# Nanobody mutations at the interface with Poly24_46580

The target was the UPF0235 protein Poly24_46580 from Pirellulaceae.

Target sequence: MIETTPRENQLIFAIHVSAGSRRNEVGGQHDGALRVAVTQAPEKGKANAAIIKLLAKTLGISKSQLEIISGDTHRRKTIAASQIDPHEIDQQLQTLSTKG

Starting nanobody: QVQLVESGGGLVQAGGSLRLSCAASGFTISDYRMAWFRRAPGKEREFVAAIKGINGFTFYADSVKGRFTISRDHAKNTVSLQMNSLRPEDTAVYYCAAGSFGFISSSVAEYYKYWGQGTRVTVSA

Folding the sequences together gives this model.
Amino acid sequence: MIETTPRENQLIFAIHVSAGSRRNEVGGQHDGALRVAVTQAPEKGKANAAIIKLLAKTLGISKSQLEIISGDTHRRKTIAASQIDPHEIDQQLQTLSTKG
Amino acid sequence: QVQLVESGGGLVQAGGSLRLSCAASGFTISDYRMAWFRRAPGKEREFVAAIKGINGFTFYADSVKGRFTISRDHAKNTVSLQMNSLRPEDTAVYYCAAGSFGFISSSVAEYYKYWGQGTRVTVSA
């Protein structure tokens, strides 16, 4: 289960990041956080941008609807998805959590 | 030029099944949120099902969950709606719709820019 905090038109959730991976992947969970792998090196600006791009494409929303709100330099990051239906995004995250 | 063309509608007895198809041209369906809406006589359009994202996430109206399945075929650039256990209240014109990513909800018709002409489904008692 991915731990989520819903708000009006917003959903807060955690991700667990692997940078420098062989391929981009989203799926599975680690301690309530959604697992996200990107090929970019762990240099923070590049990995963070790649994470947002991959999540947006996976969830079917715009990059501007996603923000890393804490954990910029940590594997565990907190994401805010804004201007979205929280129920819709929560359903997507729980589906992804079972793909590990 | 974007075009959506529905097919597969018809008359079916209650408890029966139909499969609707929507052929898309002028765009790639994986780049859009694809949906089915329906309108029964004398009623407003209502959301039926949607599919979005590279992983093909699906969303359903409560009234059709467990009976209807939305799917995509990327090779044919088509979206389908498999309708099982049909009921008389499923009688409606069914519309295929396409909307860009980034809007709030899959279930809000005003967020869909492109629409097909519709295909009629009649479910007899």

Every structure and binding outcome here was computed, with no affinity measurement behind it.

## Around the target's loops and Glu88

The first variant changed binder Ile104 to Arg and Ser106 to Asp, both in CDR3, and predicted affinity decreased. Ile104 had rested against target Ile84 and shared a backbone hydrogen bond with target Asp85, while Ser106 had hydrogen bonded to target Glu88 through both backbone and side chain. The variant could not be placed reliably on the target. A charge beside Ile84 or a second carboxylate beside Glu88 could each have been costly, but the two were not tested separately. The starting sequence remained the working design.

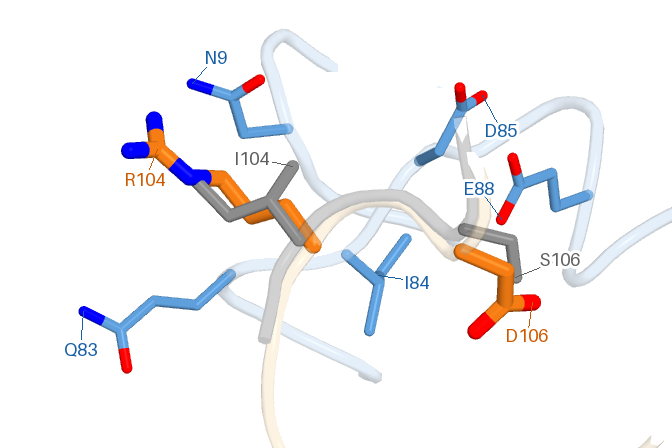
Ile104 to Arg and Ser106 to Asp, with old side chains in gray, new ones in orange, and target residues, including Ile84, Asp85 and Glu88, in blue. These views use one predicted model apiece and draw its polar contacts as dashes; the description keeps to bonds found in a majority of the models.

Mutating Lys52 to Trp in CDR2 was predicted to impair binding. The lysine had formed a salt bridge with target Glu88 and hydrogen bonds to target Gln92 and the backbone of target Leu59. No dependable model of the new complex emerged, but a neutral indole with a single donor was unlikely to replace all three interactions.

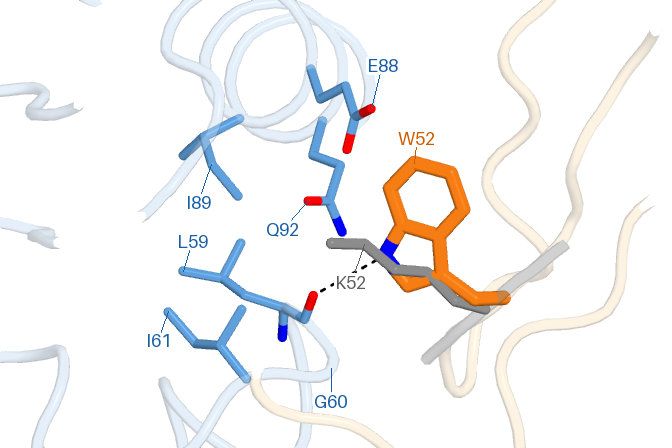
Lys52 to Trp near target Leu59, Glu88 and Gln92.

In CDR3, Gly102 to His was predicted to destabilize the complex. The glycine backbone had hydrogen bonded to target Gln65, and with histidine the binding geometry became uncertain. A side chain may have crowded the target loop or disfavored a backbone shape that glycine adopts easily.

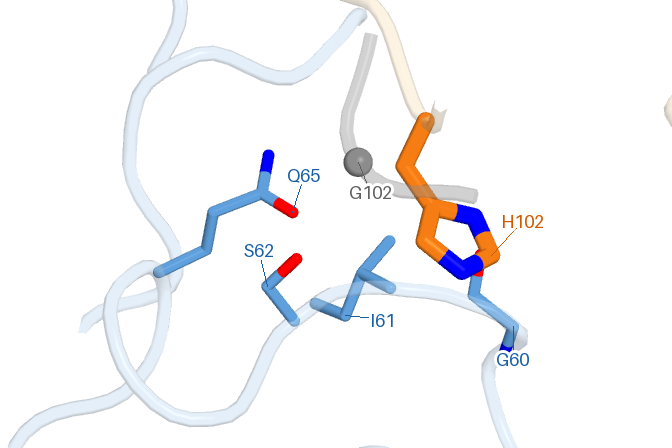
Gly102 to His beside target Gly60, Ile61, Ser62 and Gln65.

Predicted affinity also fell when Arg33 to Tyr in CDR1 was paired with Ser105 to Arg in CDR3. Arg33 had made a salt bridge with target Glu88, whereas Ser105 had only grazed target Asp85 and Glu88. The pair removed one positive charge and added another near the same acidic patch, yet gave no convincing bound structure. Neither mutation could be blamed individually.

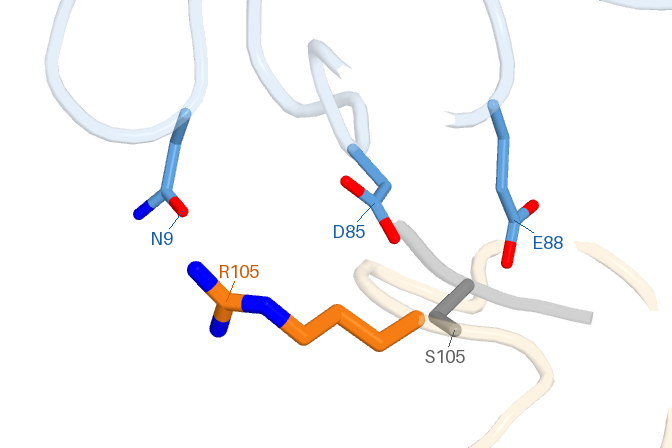
Ser105 to Arg with target Asn9, Asp85 and Glu88.

A variant combining Phe59 to Arg in CDR2 with Gly102 to Gln was predicted to be harmful. The phenyl ring had lain along target Glu88, Gln91 and Gln92 on a helix, and Gly102 had supplied the backbone bond to target Gln65. The new contacts could not be assigned with confidence. Lost ring packing, lost glycine flexibility or both may have outweighed any attraction between arginine and Glu88.

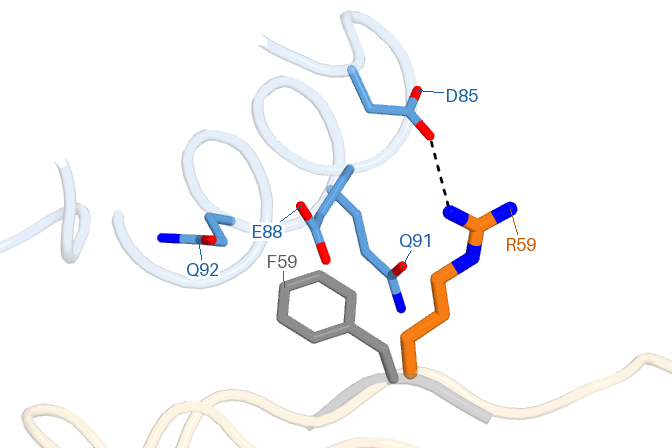
Phe59 to Arg alongside target Glu88, Gln91 and Gln92.

## Along the target's helices

Changing Ile54 to Lys in CDR2 lowered predicted affinity. Isoleucine had packed against target Lys57 and Thr58, and the variant had no well-defined placement. Bringing a positive charge close to Lys57 was one plausible cost.

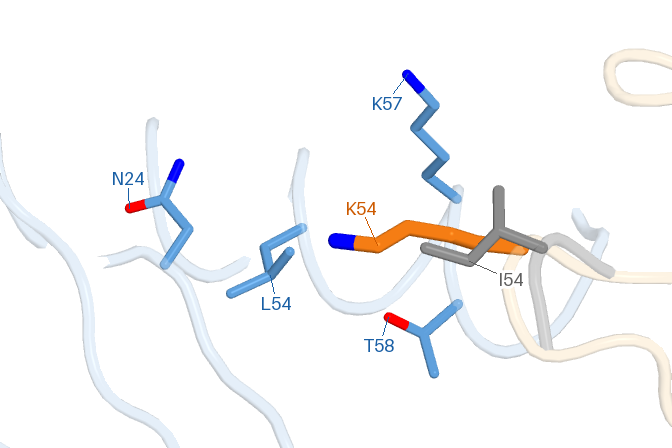
Ile54 to Lys near target Lys57 and Thr58.

Ser106 to Ala, on its own, was predicted to weaken binding. Alanine lacks the hydroxyl that had provided one of this CDR3 residue's hydrogen bonds to target Glu88. Although the resulting model was unreliable, a penalty for so small a change suggested that the hydroxyl mattered.

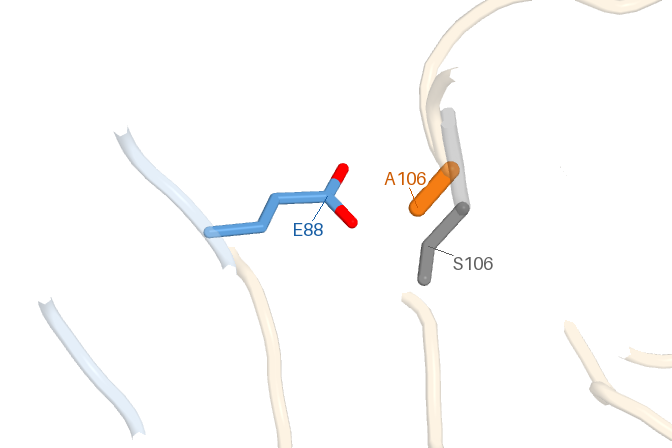
Ser106 to Ala opposite target Glu88.

With Gly53 to Tyr in CDR2, the complex was predicted to be less stable. Glycine had made only glancing contact with target Lys57, Thr58 and Gly60. No clear binding mode was found for tyrosine, perhaps because the ring had too little room or reshaped the loop.

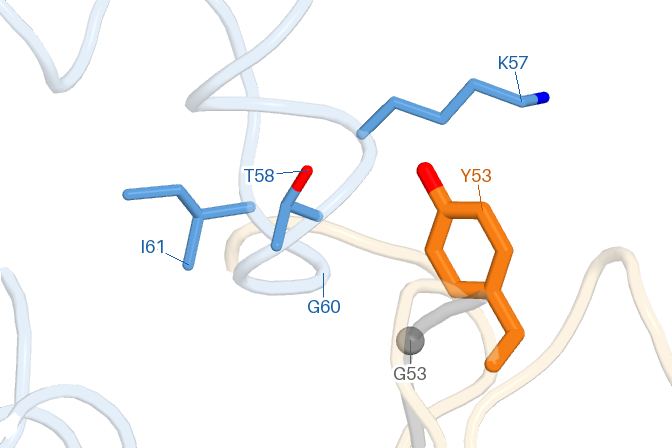
Gly53 to Tyr, overlaid on the earlier design's pose, with target Lys57, Thr58, Gly60 and Ile61.

The nearby mutation Phe57 to Tyr was predicted to impair binding. Phe57 had spanned two helices, touching target Thr58 on one and target Gln92, Thr95 and Leu96 on the other. The added hydroxyl may have been buried without a partner, though the structure was too uncertain to tell. The working design was still the starting sequence.

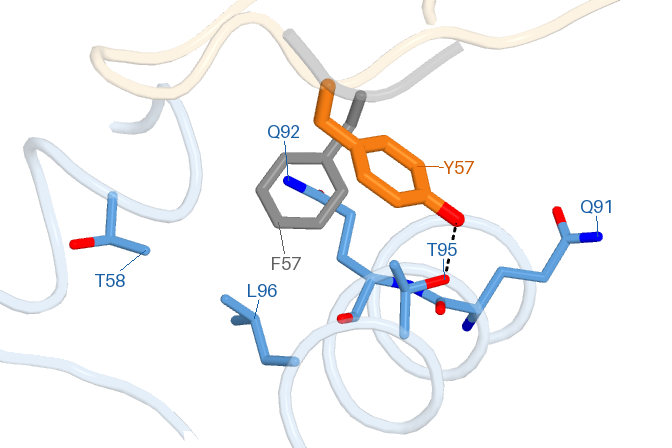
Phe57 to Tyr among target Thr58, Gln92, Thr95 and Leu96.

Changing Asn55 to Phe in CDR2 increased predicted affinity. Asparagine had scarcely reached target Thr58 and Leu96, whereas phenylalanine packed against both. The ring probably suited the threonine methyl and the leucine side chain better than a polar amide did. Binder Lys52 lost its hydrogen bond to the target Leu59 backbone, but the variant still became the working design.

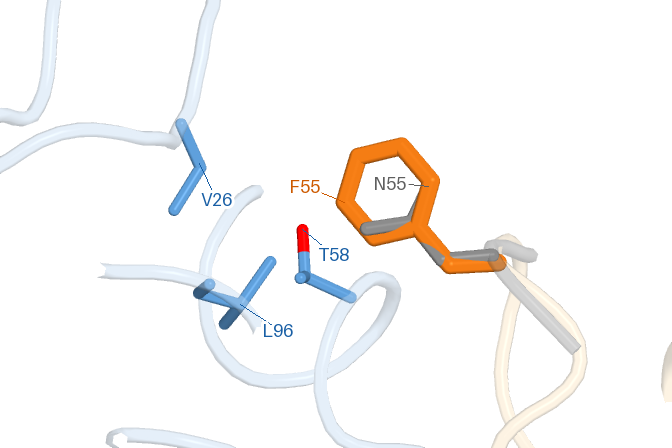
Asn55 to Phe with target Val26, Thr58 and Leu96.

On that background, Arg33 to Gln was predicted to be harmless but no help. By then Arg33 only brushed target Gly60 and Glu88, and glutamine made no consistent contact. The salt bridge seen in the starting model therefore seemed dispensable here. The working design kept Arg33.

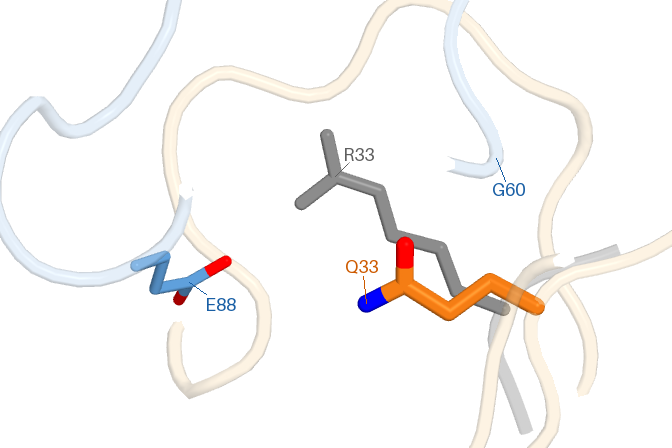
Arg33 to Gln near target Gly60 and Glu88.

Together, Ile54 to Tyr and Phe57 to Trp were predicted to stabilize the complex. Tyr54 still leaned on target Lys57, but lacked isoleucine's backbone bond to that residue and its contact with target Thr58. Trp57 retained the packing against target Gln92, Thr95 and Leu96, and traded packing against Thr58 for a hydrogen bond to its backbone, something an indole NH can offer and a phenyl ring cannot.

Elsewhere, binder Ser105 gained packing and a hydrogen bond with target Asp85. Binder Phe55 lost its packing with target Leu96, as did binder Phe101 with target Gly60 and Ile61. The gain could not be assigned to either mutation alone, and both were carried forward.

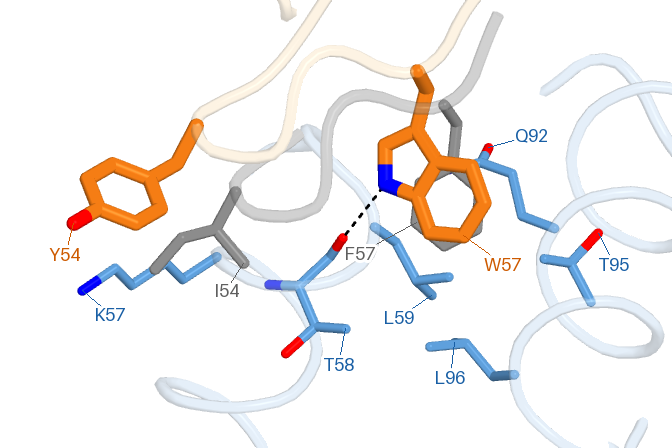
Ile54 to Tyr and Phe57 to Trp with target Lys57, Thr58, Gln92, Thr95 and Leu96.

Taking Trp57 to Thr sharply decreased predicted affinity. No trustworthy complex was obtained. Threonine was probably too short to reach the target Thr58 backbone while also covering target Gln92, Thr95 and Leu96. Trp57 stayed.

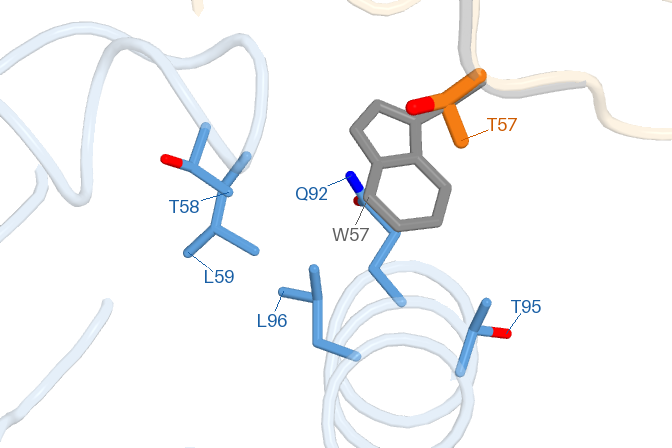
Trp57 to Thr, overlaid on the earlier design's pose, with target Thr58, Gln92, Thr95 and Leu96.

Phe55 to Tyr left predicted affinity about unchanged. Either ring sat against target Thr58, and binder Phe101 regained contact with target Gly60. An extra hydroxyl was apparently tolerated here, unlike at binder position 57. The working design retained Phe55.

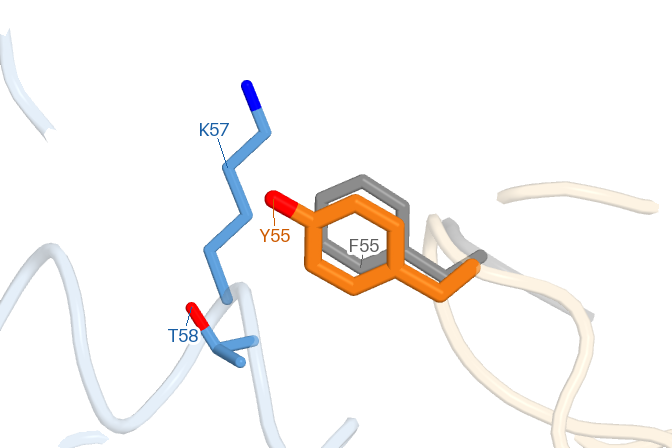
Phe55 to Tyr beside target Lys57 and Thr58.

## The target segment from Leu59 to Gln65

In CDR3, Phe103 to Ile was predicted to improve binding greatly. Both residues merely skimmed target Gln65 and Gln83, so their own contacts did not explain the result. Two hydrogen bonds returned elsewhere, from binder Lys52 to the target Leu59 backbone and between the binder Gly102 backbone and target Gln65. The smaller, branched side chain may have let the loops settle more favorably. Ile103 joined the working design.

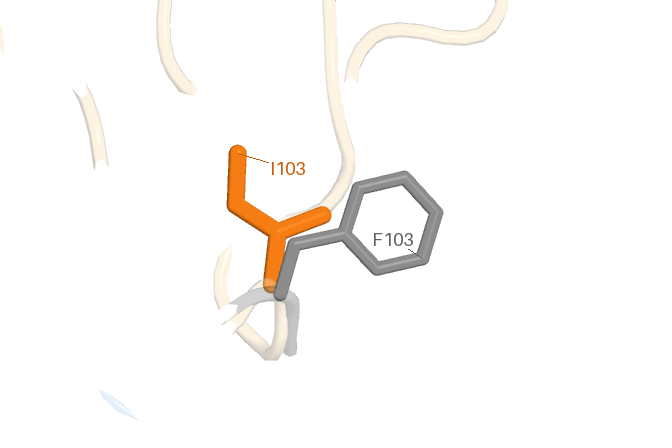
Phe103 to Ile, with no target residue near enough to be drawn.

Lys52 to Trp, repeated on this background, was predicted to be harmful. This time the contacts could be read: tryptophan kept a hydrogen bond to the target Leu59 backbone and packed against target Gly60, but lacked the salt bridge to target Glu88 and the bond to target Gln92. Binder Phe59 also exchanged packing with target Gln92 for target His87. The new packing apparently did not compensate for the missing polar interactions, and Lys52 was retained.

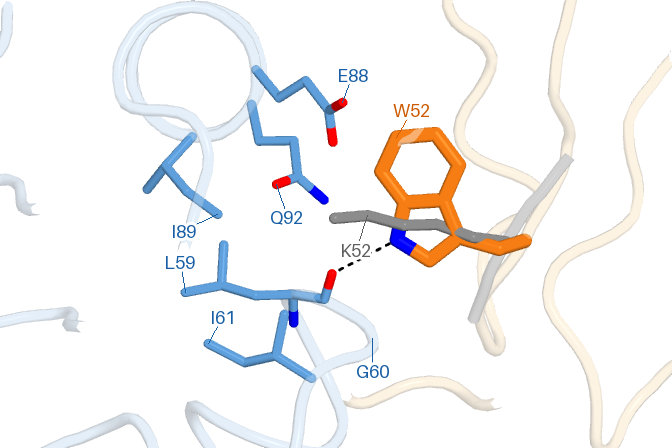
Lys52 to Trp among target Leu59, Gly60, Glu88 and Gln92.

## The whole interface

The best design carried Ile54 to Tyr, Asn55 to Phe, Phe57 to Trp and Phe103 to Ile. Its predicted binding was far better than that of the starting nanobody, and its interface was modelled with confidence.

Final nanobody: QVQLVESGGGLVQAGGSLRLSCAASGFTISDYRMAWFRRAPGKEREFVAAIKGYFGWTFYADSVKGRFTISRDHAKNTVSLQMNSLRPEDTAVYYCAAGSFGIISSSVAEYYKYWGQGTRVTVSA

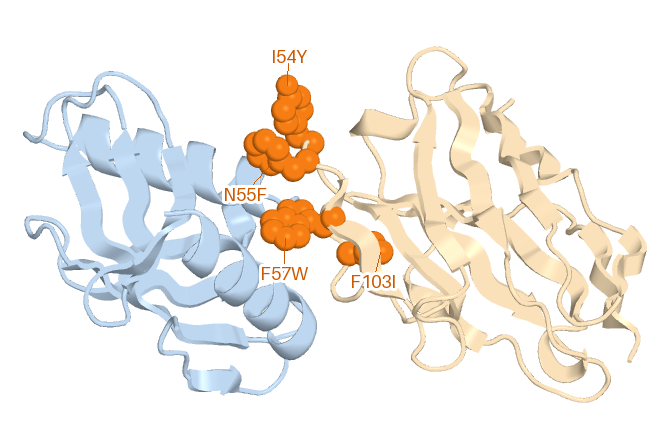
The final complex, with the target in pale blue, the binder in pale orange and side chains that differ from the start as orange spheres.

The predictions favored an aromatic CDR2 against the target's helices. Binder Trp57 bridged the target Thr58 backbone and the target patch of Gln92, Thr95 and Leu96, flanked by binder Tyr54, Phe59 and either Phe or Tyr at position 55. Around target Glu88, they favored a positive Lys52 and the small hydroxyl of Ser106. Binder Arg33 also formed a salt bridge there in the final model, but had appeared replaceable by glutamine. In CDR3, the preferred arrangement was Gly102 beside target Gln65, Ile rather than Phe at 103, nonpolar Ile104 against target Gln83 and Ile84, and Ser105 bonded to target Asp85.

The predictions argued against bulky replacements for binder Gly53 or Gly102, Trp at 52, Lys at 54, Tyr or Thr at 57, and removal of the Ser106 hydroxyl. Variants that added arginine near the target's acidic residues also fared worse, although each carried a second mutation.